Engineer: What surface does this antibody Fv cover on its target, a JAB domain-containing protein from Azohydromonas?

Target: MSYMDLCRLSAEQLEALVLDPPGPGCELKGSDPGLLRLLPCGDAERSSRLRQVLCAAHELLVRVAHQSVVGRQLLDEPARVRTFLRVHFTGSDRLTLLVVFLDSRMRVIAAENMFAGSTCQLTVYAREVVKRALELGCVAVFTAHNRPGSDDTTPAAGEVQGIHTVRAALARVDIQVLEHYVVAGMEVVSISQPALP

Starting Fv: VH: EVQLVESGGGLVQPGGSLRLSCAASGLTFKYSIMSWVRQAPGKGLEWVSVFQKGFPPNNADSVKGRFTISRDNSKNTLYLQMNSLRAEDTAVYYCAREGDSDGLDVWGQGTTVTVSS VL: DIQMTQSPSSLSASVGDRVTITCRASQSIESRLNWYQQKPGKAPKLLIYAASTLQSGVPSRFSGSGSGTDFTLTISSLQPEDFAIYYCQESFEPNRRATFGPGTKVDIK

Predicted structure:
Amino acid sequence: MSYMDLCRLSAEQLEALVLDPPGPGCELKGSDPGLLRLLPCGDAERSSRLRQVLCAAHELLVRVAHQSVVGRQLLDEPARVRTFLRVHFTGSDRLTLLVVFLDSRMRVIAAENMFAGSTCQLTVYAREVVKRALELGCVAVFTAHNRPGSDDTTPAAGEVQGIHTVRAALARVDIQVLEHYVVAGMEVVSISQPALP
Amino acid sequence: EVQLVESGGGLVQPGGSLRLSCAASGLTFKYSIMSWVRQAPGKGLEWVSVFQKGFPPNNADSVKGRFTISRDNSKNTLYLQMNSLRAEDTAVYYCAREGDSDGLDVWGQGTTVTVSS
Amino acid sequence: DIQMTQSPSSLSASVGDRVTITCRASQSIESRLNWYQQKPGKAPKLLIYAASTLQSGVPSRFSGSGSGTDFTLTISSLQPEDFAIYYCQESFEPNRRATFGPGTKVDIK
């Protein structure tokens, strides 16, 4: 499988990619407004098509990054965890909870967004988390959420409550949440036992 | 980059005790699967002990009841406590990390234990 | 307990030769077999895991094959730096005993 490195492409190379697109109608997750500012301003149609192609390319990159961690031991190398979470949440415009399901050797079975919220609230459906954990046969998880539009890694009370709901639900079926990470701006911070206000 | 460094080896009399240490950089022992492997002079490799969070420590039959593997997460250090040492425990002792797909992909340089009267 | 044997116990070969080392388990271990190289005075180095998957940084002249009870390590064109002892290791059960083979010494003439 080939990967594109957008940060290494010239503006002319990026424009050539846009003018020969893979297809319309991509649904972008993790778009970065800062990346879009690096492109020349001009024709509104050209800018819209460029965003669509960049969205498609970004989605492919995120998919490859997820596949690159399945079957691997991730938690024992903090640099790998930070890199994975940064890629996963880059350009996400919603408060989102990621659950990473682990087998008995702490290898990644799957990494899935389980919930999305708005503003500072993280709505959690405990039954769905437990159902998915049992379907996958995991023995442990780690979790992460982003704080879109903030550089502050301190979670709000509603975010903390969401984290506690997930822990409590999984504890009922003997599945431990090993770590929880908050992703804000460029930072990834571990909060092993977040305090409730 | 992941690196492991063993220490604590030395000369000890039969029946004595010794504690080996393994320090890591670039690796968090809290979530690592770690093994001790030894090699007697002129002999092959022998697995000694394994530590994984959530499982009882497991030891080779030859050292069961005498050796104890443990971990100090605050110091990011793995230990092998060796009691009731025998001449046949004379070896170079390695700590090693189990990587993806169960192979021991990171090894220390080893520390030498000599059990002699 | 799973017992591991290796054949031959030692061999001598010239640079450029194809070298084959075999490993046999006393019961099926599926593909859960690892190969290590150990040079004099050094720690072992993982070459191959899962019977046939080459570890990062290991030259492509090394390859592994087999499943069940019979496994093979092949060096397609022996180099001077390949003088070493080679060990197989089963990793069949997680957090359990991991048995090494007795080793095969490769001498280069």

Analyst: Mostly charged loops: the stretch from Arg72 to Glu77, a patch around Arg105, and Leu178 with its strand neighbour Glu179. All structures and binding effects here are computed predictions, not measurements. Binder residues carry H: or L: for the heavy or light chain, target residues have no prefix, and numbering is sequential along each chain. Each mutant is compared with the baseline, the best design so far.

Engineer: What does H:S32A+H:D100E do?

Analyst: H:Ser32 grazes Asp76, while H:Asp100 forms a salt bridge with Arg72 and a hydrogen bond to the Gln73 backbone. Predicted binding is reduced. The mutant has no reliable pose, so neither mutation can be singled out.

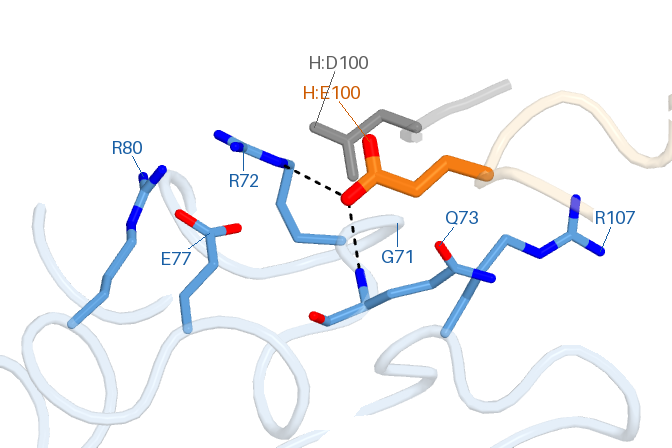
H:D100E near Arg72, Gln73 and Arg80, with the old side chain gray, the new one orange and target residues blue. Only one of the repeated predictions is pictured each time, with dashes for its possible hydrogen bonds; the text counts only contacts that most of the models share.

Engineer: And H:T28N+H:F55Y?

Analyst: H:Thr28 shares a backbone hydrogen bond with Asp76, and H:Phe55 brushes Ser104. Predicted affinity rises, making this the baseline. H:Asn28 keeps that bond and also packs against Asp76 and Pro78, while H:Tyr55 stays marginal. The added packing may explain the gain, though the mutations are not separated.

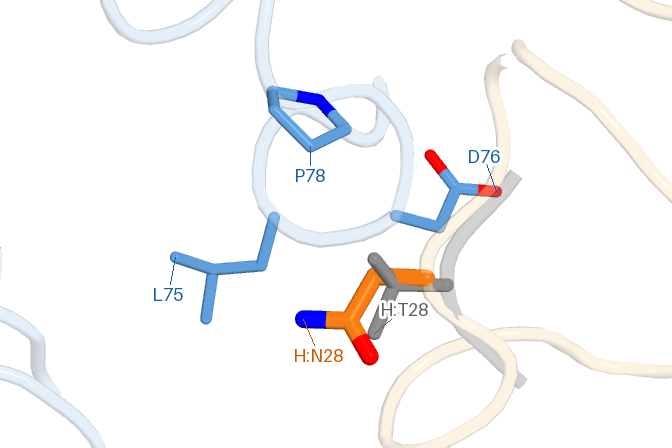
H:T28N beside Leu75, Asp76 and Pro78.

Engineer: What about H:Y31W+L:S91Y+L:N95I?

Analyst: H:Tyr31 lies against Leu75, Asp76, Leu178 and Glu179, hydrogen bonding to Glu179 and the Leu178 backbone. L:Ser91 skims Arg105, and L:Asn95 has no lasting contact. Predicted binding is greatly reduced, with no dependable pose. Tryptophan may be too bulky, but the light-chain mutations could also contribute.

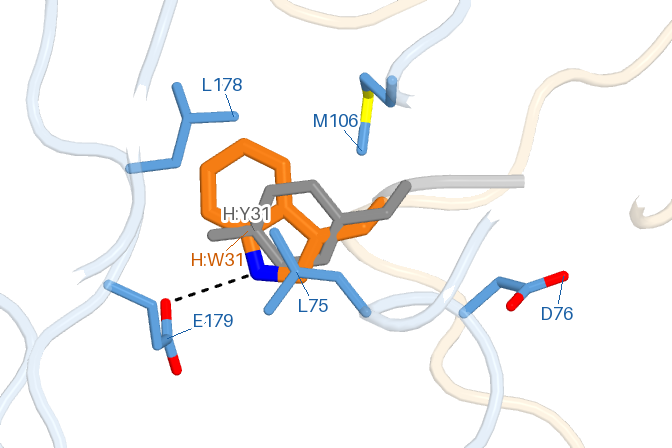
H:Y31W among Leu75, Asp76, Leu178 and Glu179.

Engineer: How does H:N28T+L:S91D+L:P94V fare?

Analyst: H:Asn28 contacts Asp76 and Pro78, and L:Pro94 rests on Arg105, which L:Ser91 only skims. Predicted affinity falls sharply. The pose is uncertain, so lost packing at either patch is only a possible cause.

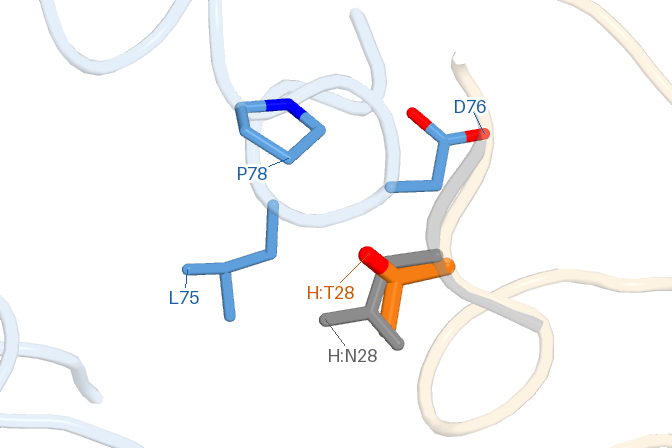
H:N28T beside Leu75, Asp76 and Pro78.

Engineer: What happens with H:D100E alone?

Analyst: In this baseline, H:Asp100 pairs with both Arg72 and Arg80. Predicted binding is much reduced, and no clear pose emerges. Glutamate keeps the charge but adds a methylene, so its reach may fit poorly in this particular sequence background.

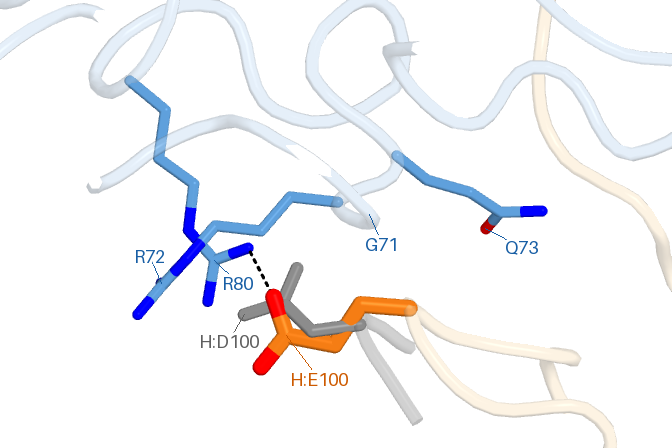
H:D100E with Gly71, Arg72, Gln73 and Arg80.

Engineer: And H:Y55F+L:T53S?

Analyst: H:Tyr55 just reaches Ser104, and L:Thr53 has no stable target partner. Predicted affinity falls steeply, leaving no trustworthy pose. These sparse contacts do not explain the loss.

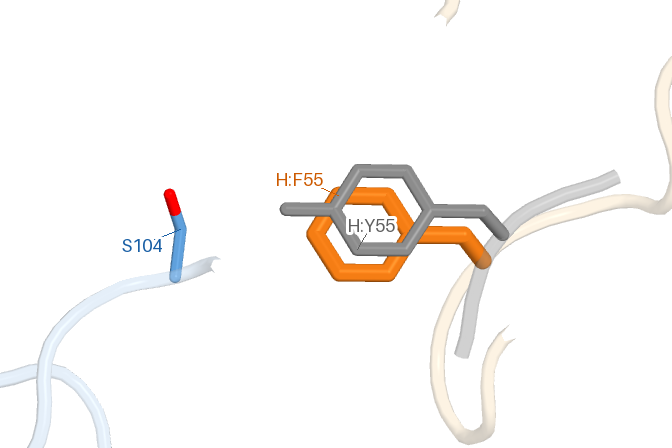
H:Y55F next to Ser104.

Engineer: What does H:Y31L do?

Analyst: It replaces the ring lying against Leu75 and Leu178, along with the hydroxyl available to Glu179. Predicted binding is strongly reduced. No reliable pose is available, but leucine probably cannot reproduce tyrosine's flat packing surface and hydrogen bonding.

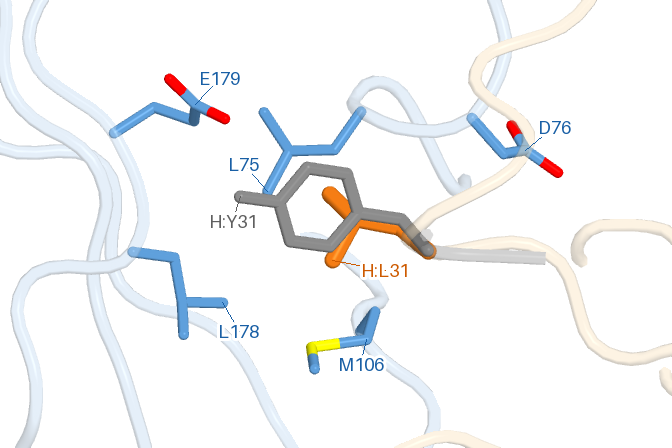
H:Y31L laid onto the baseline pose, near Leu75, Asp76, Leu178 and Glu179.

Engineer: How about H:Y31D+H:S32N+H:D100E?

Analyst: This alters the tyrosine bonded to Glu179, the serine grazing Asp76 and the aspartate bridging Arg72 and Arg80. There is a large fall in predicted affinity, with no settled pose. A carboxylate near Asp76 and Glu179 may be repelled, though H:D100E alone already harms this baseline.

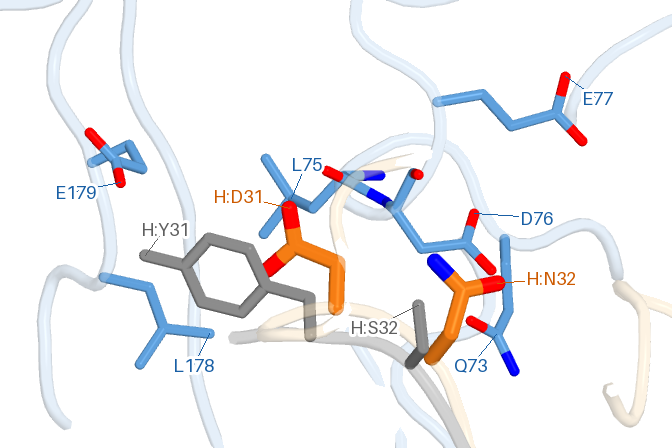
H:Y31D+H:S32N laid onto the baseline pose, near Asp76, Glu77 and Glu179.

Engineer: What comes of H:L27P+H:G99E?

Analyst: H:Leu27 packs against Asp76, and H:Gly99 lightly touches Gln73. Predicted binding is severely reduced, and the pose is unresolved. Adding proline and removing glycine both restrict the backbone, so either loop might be distorted.

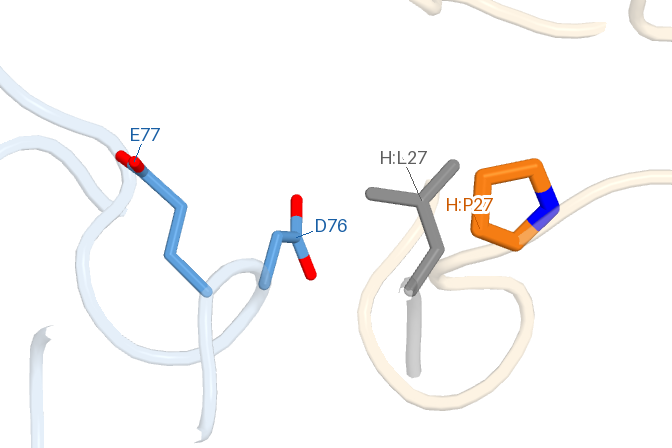
H:L27P beside Asp76 and Glu77.

Engineer: And H:G26A?

Analyst: H:Gly26 sits at the fringe of Asp76, Glu77 and Pro78. Predicted binding is improved, and the mutation joins the baseline. Alanine touches those residues just as faintly, so contacts do not explain the gain. It may steady the CDR-H1 loop.

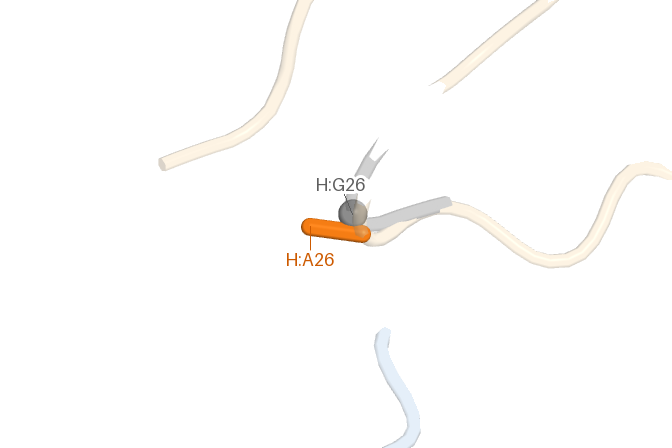
H:G26A, with no target residue close enough to draw.

Engineer: What about H:Y31D by itself?

Analyst: H:Tyr31 still spans Leu75, Asp76, Leu178 and Glu179. Predicted affinity falls a long way, without a credible pose. Aspartate gives up the ring and would put negative charge between two acids, and both probably hurt.

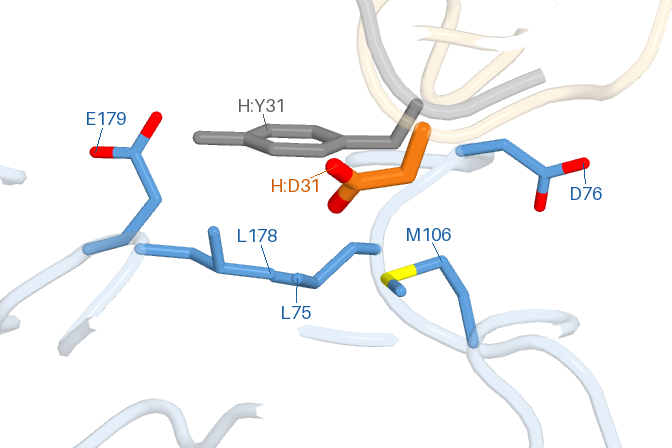
H:Y31D laid onto the baseline pose, near Leu75, Asp76, Leu178 and Glu179.

Engineer: What does H:S101G do?

Analyst: H:Ser101 hydrogen bonds to Arg107 through its backbone. Predicted binding is essentially unchanged, and the baseline keeps serine. Glycine only brushes Arg107, suggesting that this bond contributes little.

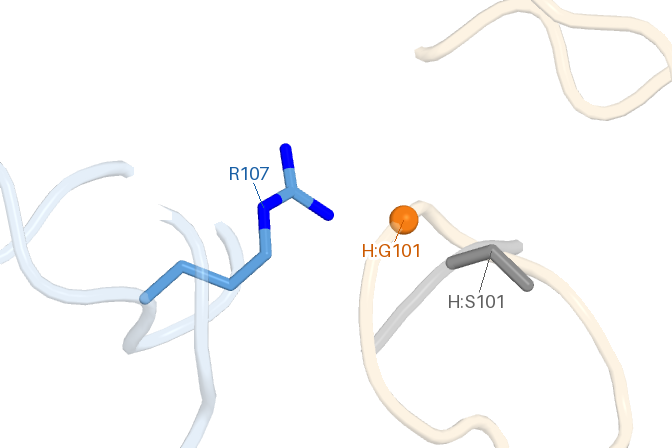
H:S101G next to Arg107.

Engineer: How does H:S32A+H:D100E+H:L104F fare?

Analyst: H:Ser32 grazes Asp76, and H:Leu104 has no persistent contact. H:Asp100 bridges Arg72 and Arg80 and hydrogen bonds with Gln73 and Arg107. Predicted affinity rises, so all three mutations carry forward. H:Ala32 packs against Asp76, while H:Glu100 keeps both bridges, adding packing on Arg107 and another bond to Gln73. Against that, Arg107 loses its links to H:Glu98 and H:Ser101, and H:Arg97 comes near the like-charged Arg80.

The first two mutations are unfavorable as a pair in the starting design, so context seems to matter. H:Phe104 makes no steady contact but might reshape CDR-H3 to suit glutamate. The mutations already in the baseline could also be responsible.

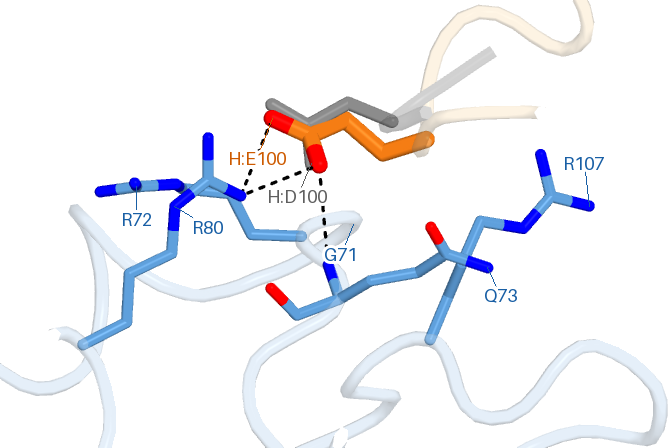
H:D100E among Arg72, Gln73, Arg80 and Arg107.

Engineer: And H:Y31F+H:I33V+H:G99T?

Analyst: H:Tyr31 bonds to Leu178 and Glu179, H:Ile33 rests on Arg105, and H:Gly99 skims Gln73 and Arg105. Predicted binding is reduced. H:Phe31 retains the packing but neither hydrogen bond, and H:Val33 and H:Thr99 make no consistent contact. The bond from H:Gln52 to Ser104 also goes. The missing hydroxyl and shorter H:Val33 are plausible causes, but their effects cannot be separated.

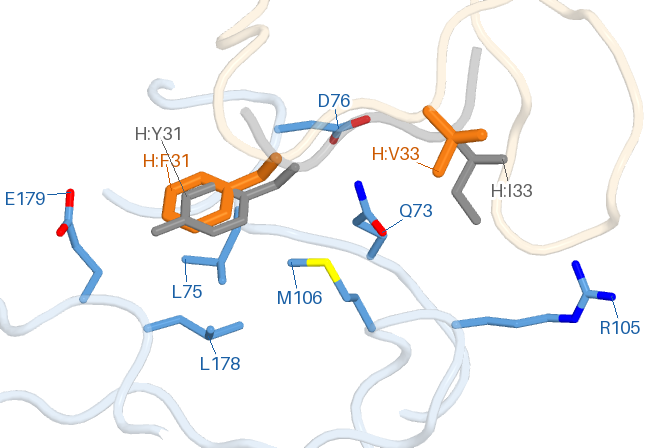
H:Y31F+H:I33V near Asp76, Arg105, Leu178 and Glu179.

Engineer: What happens with H:G99R?

Analyst: H:Gly99 has only those faint contacts with Gln73 and Arg105. Predicted affinity falls. The arginine lands near Arg72 and Arg80, and despite new hydrogen bonds elsewhere, H:Asp102 loses its bridge to Arg105. Repulsion probably contributes. Mutants carrying glutamate or threonine here also lose, so glycine's size or flexibility may matter too.

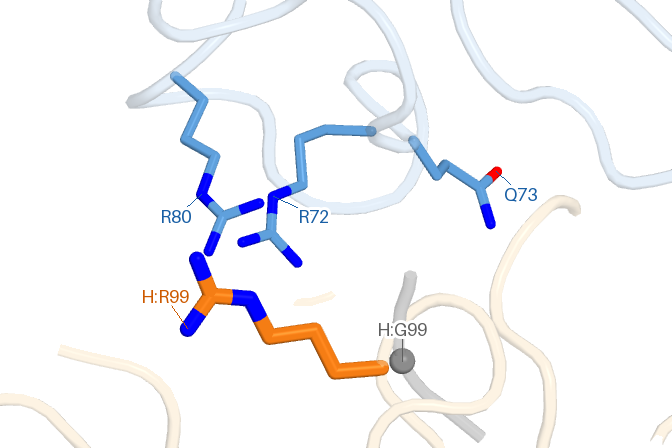
H:G99R near Arg72, Gln73 and Arg80.

Engineer: What about H:L27N?

Analyst: H:Leu27 lies against Asp76. Predicted binding is heavily reduced. Asparagine holds no steady contact, H:Tyr31 and H:Ala32 stop packing on Asp76, and H:Val2 leaves Glu77. The leucine's nonpolar bulk seems to support this whole patch.

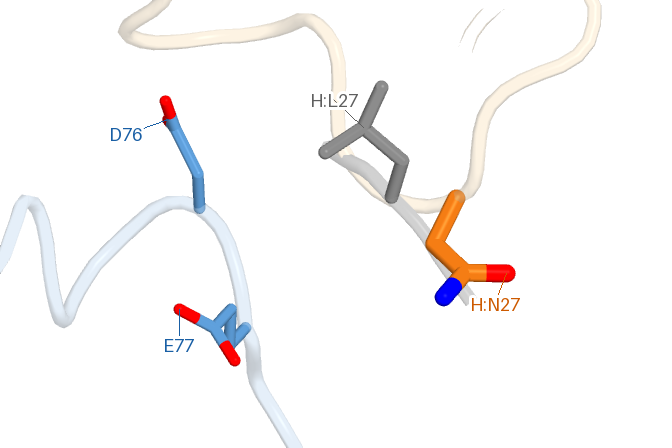
H:L27N beside Asp76 and Glu77.

Engineer: And H:D102S?

Analyst: H:Asp102 packs against Arg105 and forms salt bridges with it and Arg107. Predicted binding is improved, giving a new baseline. H:Ser102 hydrogen bonds to Arg105, L:Glu93 gains packing on that arginine, and H:Glu100 gains packing on Gln73. With other acids nearby, a small neutral residue may cost less to strip of water and let its neighbours settle closer.

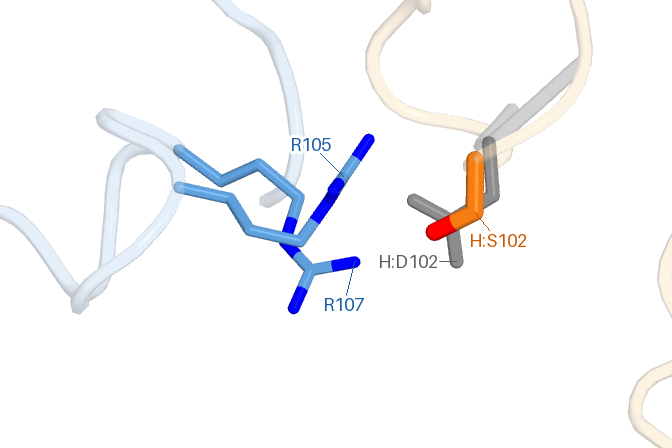
H:D102S with Arg105 and Arg107.

Engineer: Which design is best overall?

Analyst: That one, carrying H:G26A+H:T28N+H:S32A+H:F55Y+H:D100E+H:D102S+H:L104F. Its predicted binding is greatly improved over the start, and its interface is modelled with confidence.

Final Fv: VH: EVQLVESGGGLVQPGGSLRLSCAASALNFKYAIMSWVRQAPGKGLEWVSVFQKGYPPNNADSVKGRFTISRDNSKNTLYLQMNSLRAEDTAVYYCAREGESSGFDVWGQGTTVTVSS VL: DIQMTQSPSSLSASVGDRVTITCRASQSIESRLNWYQQKPGKAPKLLIYAASTLQSGVPSRFSGSGSGTDFTLTISSLQPEDFAIYYCQESFEPNRRATFGPGTKVDIK

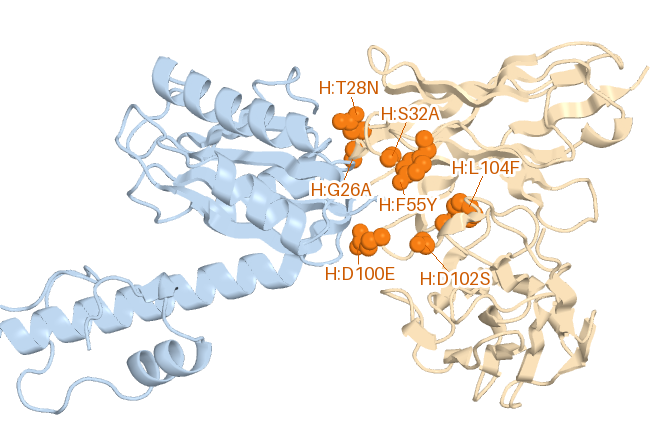
The final complex, with the target pale blue, the binder pale orange and side chains that differ from the start as orange spheres.

Engineer: What does this target want from a binder?

Analyst: In CDR-H1, the predictions favor H:Tyr31, an aromatic ring that packs against Leu75 and Leu178 with a hydroxyl for hydrogen bonding. Around Asp76, they favor nonpolar H:Leu27, in a loop that also carries the backbone bond and packing of H:Asn28 and small alanines at H:26 and H:32. Positive side chains meet the target's acids, with H:Lys30 at Glu179 and H:Arg97 at Asp76 and Glu77, though neither is varied.

Facing the arginines, the favored designs keep an acid at H:100, whose best length depends on the surrounding sequence. Arg105 is held by H:Ile33, H:Glu98 and L:Glu93, and beside them neutral H:Ser102 is preferred to aspartate, so an extra salt bridge is not always a gain. The predictions argue against leucine or aspartate at H:31, polar asparagine at H:27, and replacing H:Gly99 with a positive side chain next to Arg72 and Arg80.